Scientist: The target is a quercetin dioxygenase-like cupin family protein from Crossiella: MTVLNATIPNATAPNSTVLNAVRTTLPPDSEWQPSHPAEVPLLIFVVYGALDVAVDDRMEYLATGDQLYLPAGARHSWRTPVDSGVEMVVITAS

The starting binder is a nanobody: QVQLQESGGGLVQAGGSLRLSCAASGTNSRIDDWGWYRQAPGKEREFVATIRKSGSTHYADSVKGRFTISRDNAKNTVYLQMNSLKPEDTAVYYCAVRPTGNPRGAYWGQGTQVTVSS

A model of the two together, with the target as the first chain:
């Protein structure tokens, strides 16, 4: 079960309360991205497959239907397992 | 199904070095990832380092440049070389492995104590 609570911005006025959702895919056996701090809070939702996420000094293993919240400033990096790619949605607020 | 045996922990002075080993045994020889984690009393377990069968590595920021993970496929063993040790490195160190096809799981060792005195 996935619960997403969001305030949907009005498309007719530029407003700083916009939710951006980006669908991203990675092939199996991808390399770690360079670790970097989250500029804004992120919500990662795995649509299908699996993703490894290193967050500060933690390791999170995500699979289909899992989600992970990263607060602003959290240093993170992700990769895919050897035998699974990932399809995910990364949601940010700007 | 996979059995892990850590060794090499102990007491060391700050600035010193230790090398941890973790030997994997059992009938399942397909391990995609090896890792080291640590847990200090009263704290949550934290990630230290991982190595993939391809040789790709990743380190926690707190140990980068001081610790090196490596493995010996012939011995089915992973190592953690710990240099320039600090009192804050004091913890129980756990070896973990992820077999192929196990996206949410890992098998964990029993842990080995590392104590760094000032």
């Amino acid at each position: 079960m996935t619960v997403l609570n969001a305030t949907i911005p009005n498309a007719t006025a530029p407003n700083s309360t916009v939710l951006n959702a980006v669908r991203t895919t990675l092939p199996p056996d991808s390399e770690w991205q360079p670790s970097h701090p989250a500029e804004v809070p992120l919500l990662i939702f795995v649509v299908y497959g699996a993703l490894d996420v290193a967050v500060d000094d933690r390791m999170e293993y995500l699979a289909t239907g899992d989600q992970l919240y990263l607060p602003a400033g959290a240093r993170h990096s992700w990769r895919t397992p050897v035998d699974s790619g990932v399809e995910m949605v990364v949601i940010t607020a700007s | 199904q996979v059995q892990l045996q850590e060794s090499g922990g102990g007491l060391v002075q700050a600035g010193g070095s230790l090398r941890l080993s973790c030997a994997a045994s059992g009938t399942n020889s397909r391990i995609d990832d090896w890792g080291w984690y640590r847990q200090a009393p009263g704290k949550e377990r934290e990630f230290v380092a991982t190595i993939r069968k391809s040789g790709s590595t990743h380190y926690a920021d707190s140990v980068k440049g001081r610790f090196t993970i490596s493995r010996d496929n012939a011995k089915n063993t992973v190592y953690l070389q710990m240099n320039s040790l600090k009192p804050e490195d004091t913890a129980v160190y756990y070896c973990a492995v992820r077999p192929t096809g196990n996206p949410r799981g890992a098998y964990w060792g029993q842990g080995t104590q590392v104590t760094v005195s000032s």

How does it sit?

Colleague: Every structure and effect here is a prediction, with no binding measurements behind it. Numbering runs sequentially along each chain, not by an antibody scheme.

The binder's framework residues Tyr37 and Phe47 lie against target Met59. In CDR1, Asp33 pairs with target Arg79. In CDR2, Arg52 reaches target Asp29 and Asp52, while His58 rests on target Trp32. In CDR3, Arg98 and Arg104 form salt bridges with target Asp52 and Asp66, respectively.

Scientist: In the first round, should I expect glutamine in place of Arg52 and tyrosine in place of Arg104 to boost binding?

Colleague: No, expect a steep decline. The arginines bridge to target Asp29, Asp52 and Asp66, and with both replaced the binder cannot be placed reliably. Lost charge pairing is a plausible cause, though the two mutations cannot be separated here.

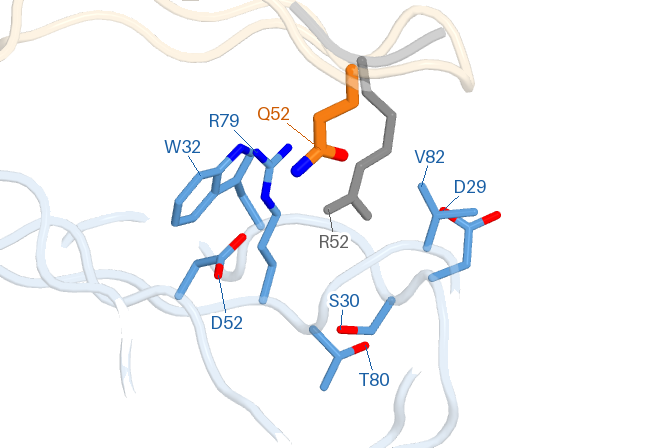
Glutamine (orange) in place of Arg52 (gray), overlaid on the earlier pose, with target Asp29, Asp52 and Arg79 (blue). Each close-up shows one of several predicted models, with close polar atoms joined by dashes; the text follows the consensus of the predictions, so the two can differ.

Scientist: Does phenylalanine in place of Ser56 give the target a stronger partner than the starting design?

Colleague: No, a much weaker one is predicted. Serine hydrogen-bonds to target Glu31, whereas the variant has no dependable pose. A bulky ring without a hydroxyl probably suits that acidic neighbour poorly.

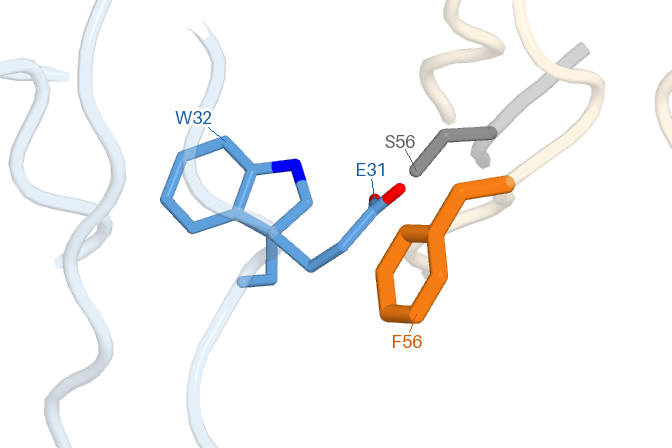
Phenylalanine in place of Ser56, with target Glu31 and Trp32.

Scientist: Is serine in place of Arg52, with phenylalanine in place of His58, a gain-of-affinity change?

Colleague: Yes, predicted affinity improves, and this becomes the current lead. Serine gives up arginine's salt bridges and only grazes target Arg79. Phenylalanine keeps histidine's contact with target Trp32 and adds target Ser35, Ala54 and Ser77. Binder Thr50 and Asp32 also gain contacts, so broader packing may outweigh the lost charge.

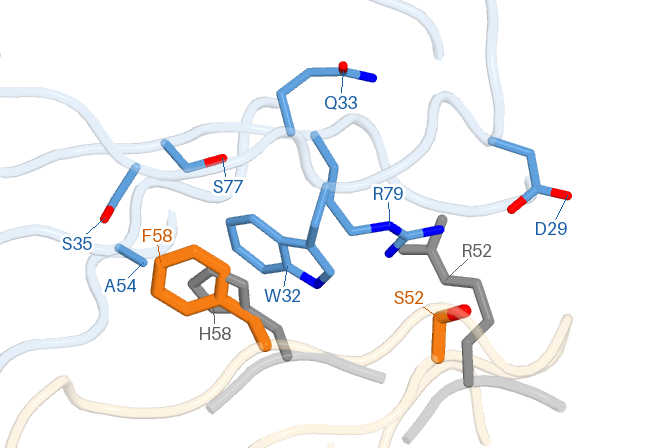
Serine in place of Arg52 and phenylalanine in place of His58, with target Trp32, Ala54, Ser77 and Arg79.

Scientist: Is the binder worse with asparagine in place of Phe58?

Colleague: Yes, it is predicted to bind far worse, with no trustworthy pose. A small polar amide probably cannot cover target Trp32 and Ala54 as the ring does.

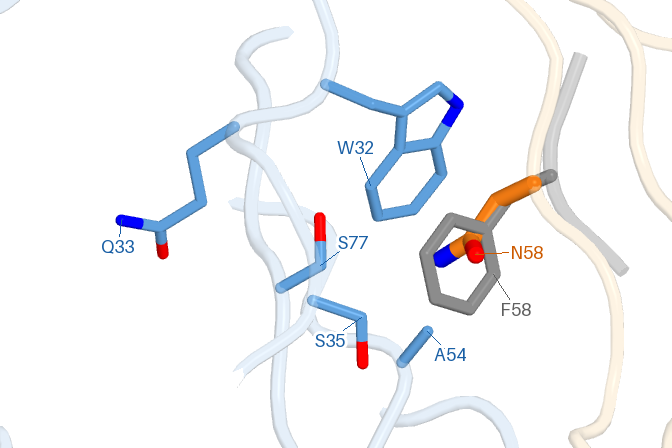
Asparagine in place of Phe58, with target Trp32, Ala54 and Ser77.

Scientist: Should I expect a boost from asparagine in place of Arg104?

Colleague: No, expect a large decline. Arginine lies on target Ala63, hydrogen-bonds to the backbone of target Thr64 and pairs with target Asp66. Asparagine merely brushes that alanine, apparently lacking both reach and charge.

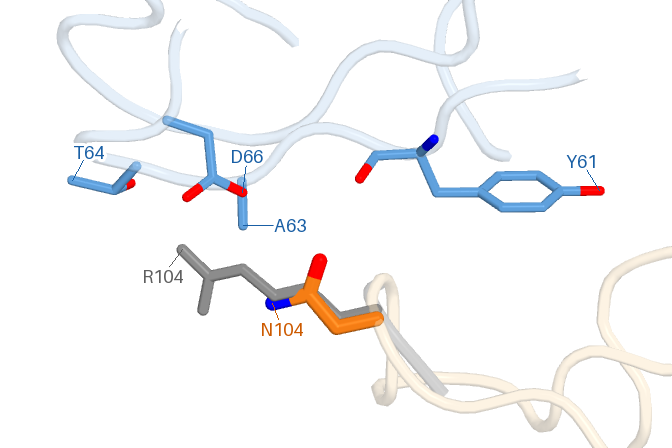
Asparagine in place of Arg104, with target Ala63, Thr64 and Asp66.

Scientist: Do aspartate in place of Gly55, isoleucine in place of Thr57 and leucine in place of Pro103 make a stronger partner?

Colleague: Yes, a stronger one is predicted, and all three carry forward. Leucine keeps proline's contact with target Ala63 and adds target Ala50, a natural hydrophobic match. Binder position 55 still makes no lasting contact, and 57 still skims target Trp32. Elsewhere, binder Lys53 gains a salt bridge to target Asp83 and binder Ser56 a hydrogen bond to target Arg79, while binder Asp32 leaves target Val82. No single mutation can take the credit.

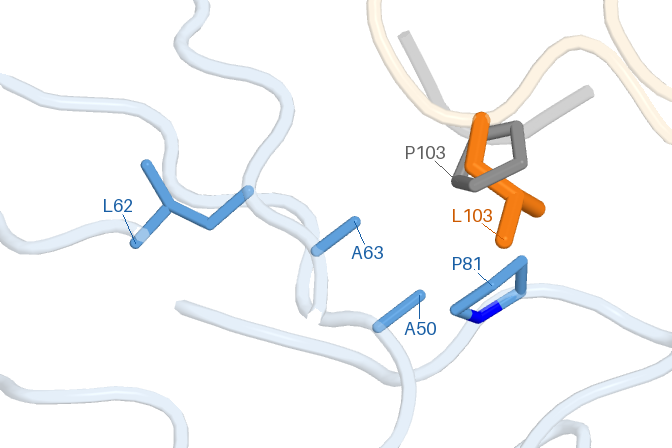
Leucine in place of Pro103, with target Ala50, Ala63 and Pro81.

Scientist: Do alanine in place of Ser54 and tyrosine in place of Leu103 bring a gain in affinity?

Colleague: No, they reduce predicted affinity. Alanine loses serine's hydrogen bond to target Asp29. Tyrosine leaves target Ala63 for target Pro81, Asp83 and Ser84, hydrogen-bonding to the aspartate, but binder Lys53 loses its salt bridge and binder Ser56 its bond to target Arg79. Those losses may outweigh the new packing.

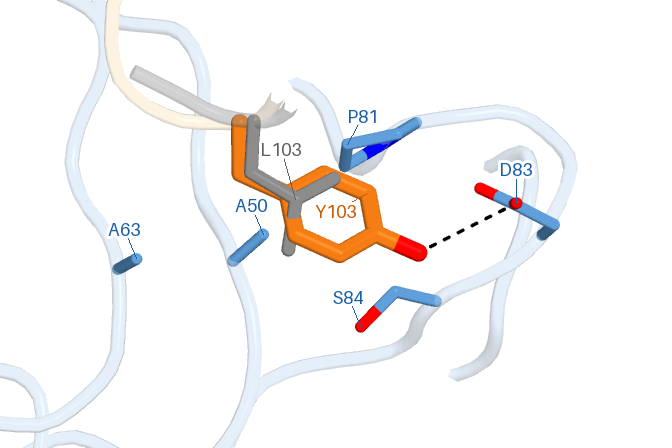
Tyrosine in place of Leu103, with target Ala50, Pro81, Asp83 and Ser84.

Scientist: With arginine in place of Ser52, is the binder worse than the current lead?

Colleague: No, it is predicted to bind better and takes the lead. Serine hardly reaches the target. Arginine bridges to target Asp29 and Asp52, lies along target Arg79, Pro81 and Val82, and hydrogen-bonds to the backbone of target Thr80. Neighbouring polar contacts rearrange too. Its length and charge seem to repay the cost of approaching another arginine.

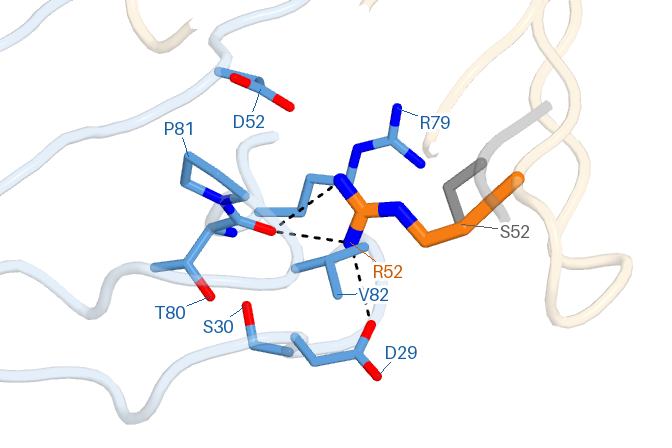
Arginine in place of Ser52, with target Asp29, Asp52, Arg79 and Thr80.

Scientist: Should leucine in place of Arg104 boost binding?

Colleague: No, expect a sharp fall, and no clear pose emerges. Leucine can form neither the salt bridge to target Asp66 nor the hydrogen bond to target Thr64, which suggests that hydrophobic bulk is insufficient here.

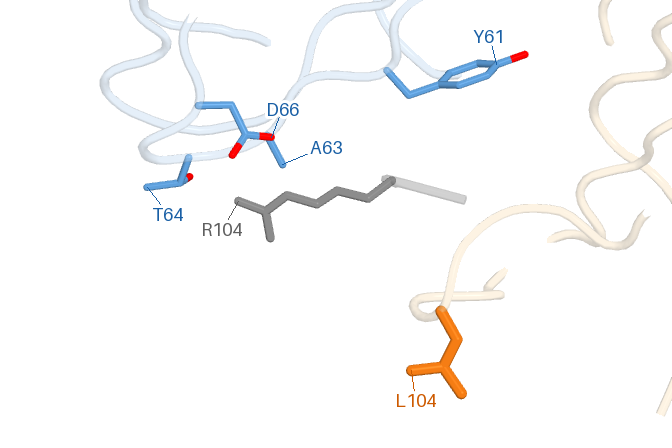
Leucine in place of Arg104, overlaid on the earlier pose, with target Ala63, Thr64 and Asp66.

Scientist: This round has glutamate in place of Asp32, lysine in place of Phe58 and arginine in place of Thr100. Is that a stronger partner?

Colleague: No, a far weaker one is predicted. Glutamate still touches target Val82, and arginine still touches target Asp83, without forming a salt bridge. Lysine keeps target Trp32 and Ala54 but loses target Ser77, and binder Lys53 comes off target Val82. These modest shifts don't explain so large a drop.

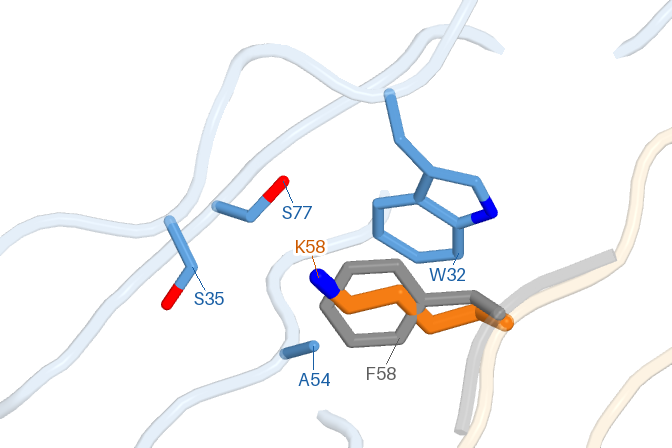
Lysine in place of Phe58, with target Trp32, Ala54 and Ser77.

Scientist: Is isoleucine in place of Lys53 a gain-of-affinity mutation?

Colleague: No, it greatly reduces computed affinity. Lysine rests against target Val82, which isoleucine scarcely meets. A long, flexible chain may reach where a branched one cannot, and its charge may suit this acidic loop.

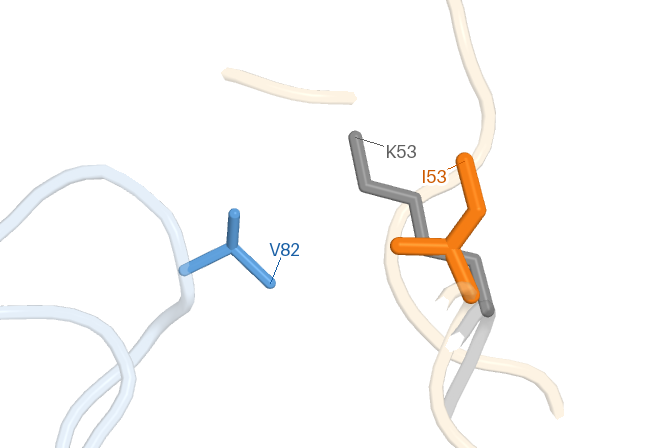
Isoleucine in place of Lys53, with target Val82.

Scientist: Is binding worse with glutamine in place of Arg52 and lysine in place of Arg98?

Colleague: Yes, far worse in the prediction, with no reliable placement. Both arginines pair with target Asp52, and binder Arg98 also lies on target Tyr61. Glutamine removes a charge, while lysine keeps one but lacks arginine's flat, hydrogen-bonding tip. Either could matter.

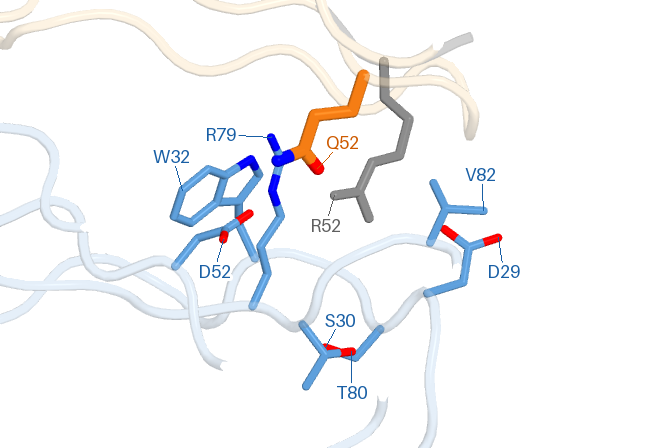
Glutamine in place of Arg52, overlaid on the earlier pose, with target Asp29, Asp52 and Arg79.

Scientist: Should I expect serine in place of Asp33 and asparagine in place of Gly101 to boost binding?

Colleague: No, expect a large decline and an uncertain pose. Serine cannot keep the salt bridge to target Arg79, and asparagine may disturb glycine's backbone hydrogen bond to target Asp83. Their separate effects are unknown.

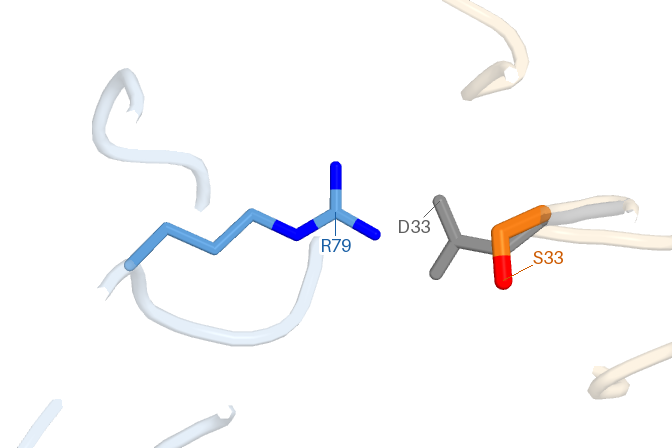
Serine in place of Asp33, overlaid on the earlier pose, with target Arg79.

Scientist: Do threonine in place of Asp32 and glutamate in place of Arg52 give the target a stronger partner?

Colleague: No, a much weaker one is expected, without a convincing pose. Threonine replaces an acid that touches target Val82 and sits near target Asp83. Glutamate puts negative charge where arginine pairs with target Asp29 and Asp52, so repulsion is plausible, though this round doesn't isolate it.

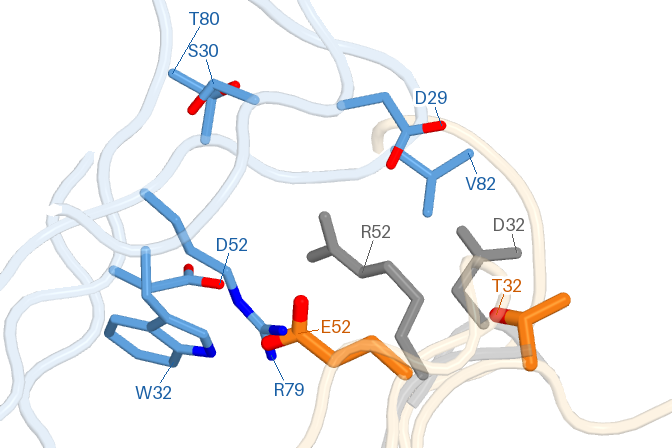
Glutamate in place of Arg52 and threonine in place of Asp32, overlaid on the earlier pose, with target Asp29, Asp52 and Val82.

Scientist: Does tyrosine in place of Gly101 raise affinity?

Colleague: No, predicted affinity falls steeply, and the binder's position becomes unclear. Glycine's backbone hydrogen-bonds to target Asp83. A large ring may block that close approach or distort the loop.

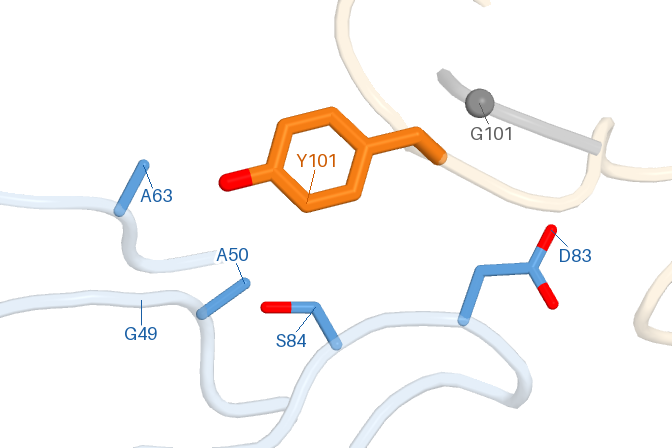
Tyrosine in place of Gly101, with target Ala50, Asp83 and Ser84.

Scientist: Is the binder worse with proline in place of Thr50 and leucine in place of Phe58?

Colleague: Yes, it is modelled to bind worse. Proline settles on target Met59, which threonine only brushes, but binder Tyr37 loses that contact. Leucine keeps target Trp32 and gives up target Ala54 and Ser77. Extra packing by binder Phe47 and Arg98 apparently doesn't compensate.

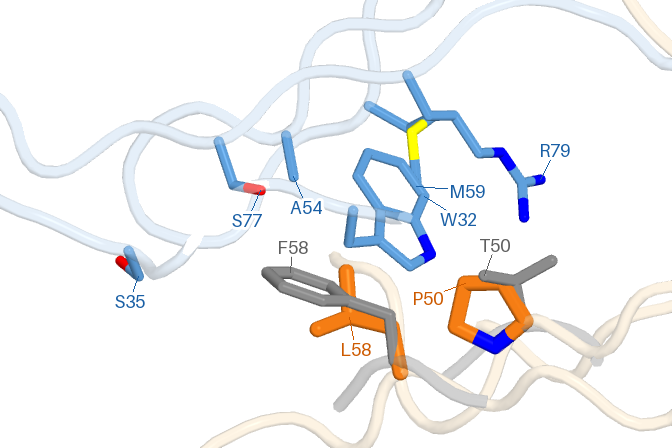
Leucine in place of Phe58 and proline in place of Thr50, with target Trp32, Ala54, Met59 and Ser77.

Scientist: Should I expect a boost from lysine in place of Phe58, alanine in place of Leu103 and isoleucine in place of Ala106?

Colleague: No, expect about the same binding, so the current lead stays. Lysine loses target Ser77. Leucine in this lead touches target Ala50, Pro81 and Ser84, and alanine keeps only the proline. Isoleucine reaches target Tyr61 from a position previously without steady contact. That may offset the losses, which include salt bridges from binder Arg52 to target Asp52 and binder Asp61 to target Arg75.

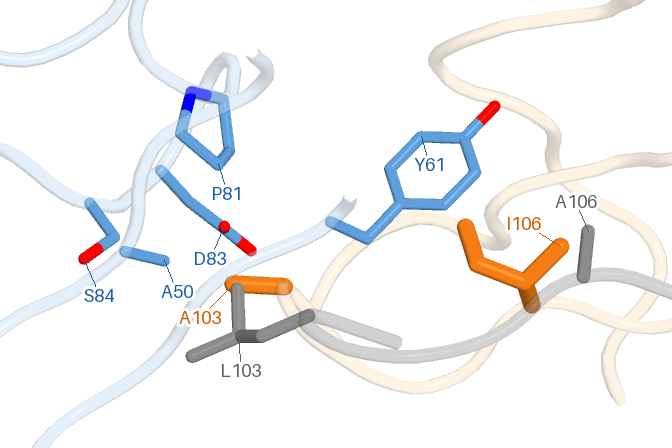
Alanine in place of Leu103 and isoleucine in place of Ala106, with target Ala50, Tyr61 and Pro81.

Scientist: Which design is best overall?

Colleague: The lead from round eight, predicted to bind far better than the start: QVQLQESGGGLVQAGGSLRLSCAASGTNSRIDDWGWYRQAPGKEREFVATIRKSDSIFYADSVKGRFTISRDNAKNTVYLQMNSLKPEDTAVYYCAVRPTGNLRGAYWGQGTQVTVSS

It differs from the start by Asp55, Ile57, Phe58 and Leu103, and its interface is modelled with confidence.

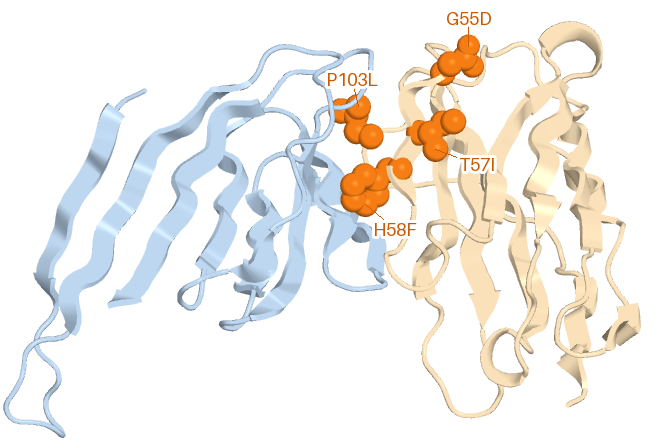
The final complex, with the target pale blue, the binder pale orange and side chains that differ from the start as orange spheres.

Scientist: What does this target want from a binder?

Colleague: The predictions favor long, positive side chains facing its acids: binder Arg52 at target Asp29 and Asp52, and binder Arg104 at target Asp66. Single mutations also support the binder's Lys53 against target Val82, a small hydrogen-bonding Ser56, and Gly101 beside target Asp83.

For packing, they favor binder Phe58 on target Trp32 and binder Leu103 near target Ala50, although both arrive with other mutations, and lysine and alanine there are tolerated alongside binder Ile106. Binder Asp33 and Arg98 supply further salt bridges, and Tyr37 and Phe47 cover target Met59, but none of these is varied alone.

On the binder, the predictions argue against uncharged replacements at 104, aromatic bulk at 56 or 101, asparagine at 58 and isoleucine at 53.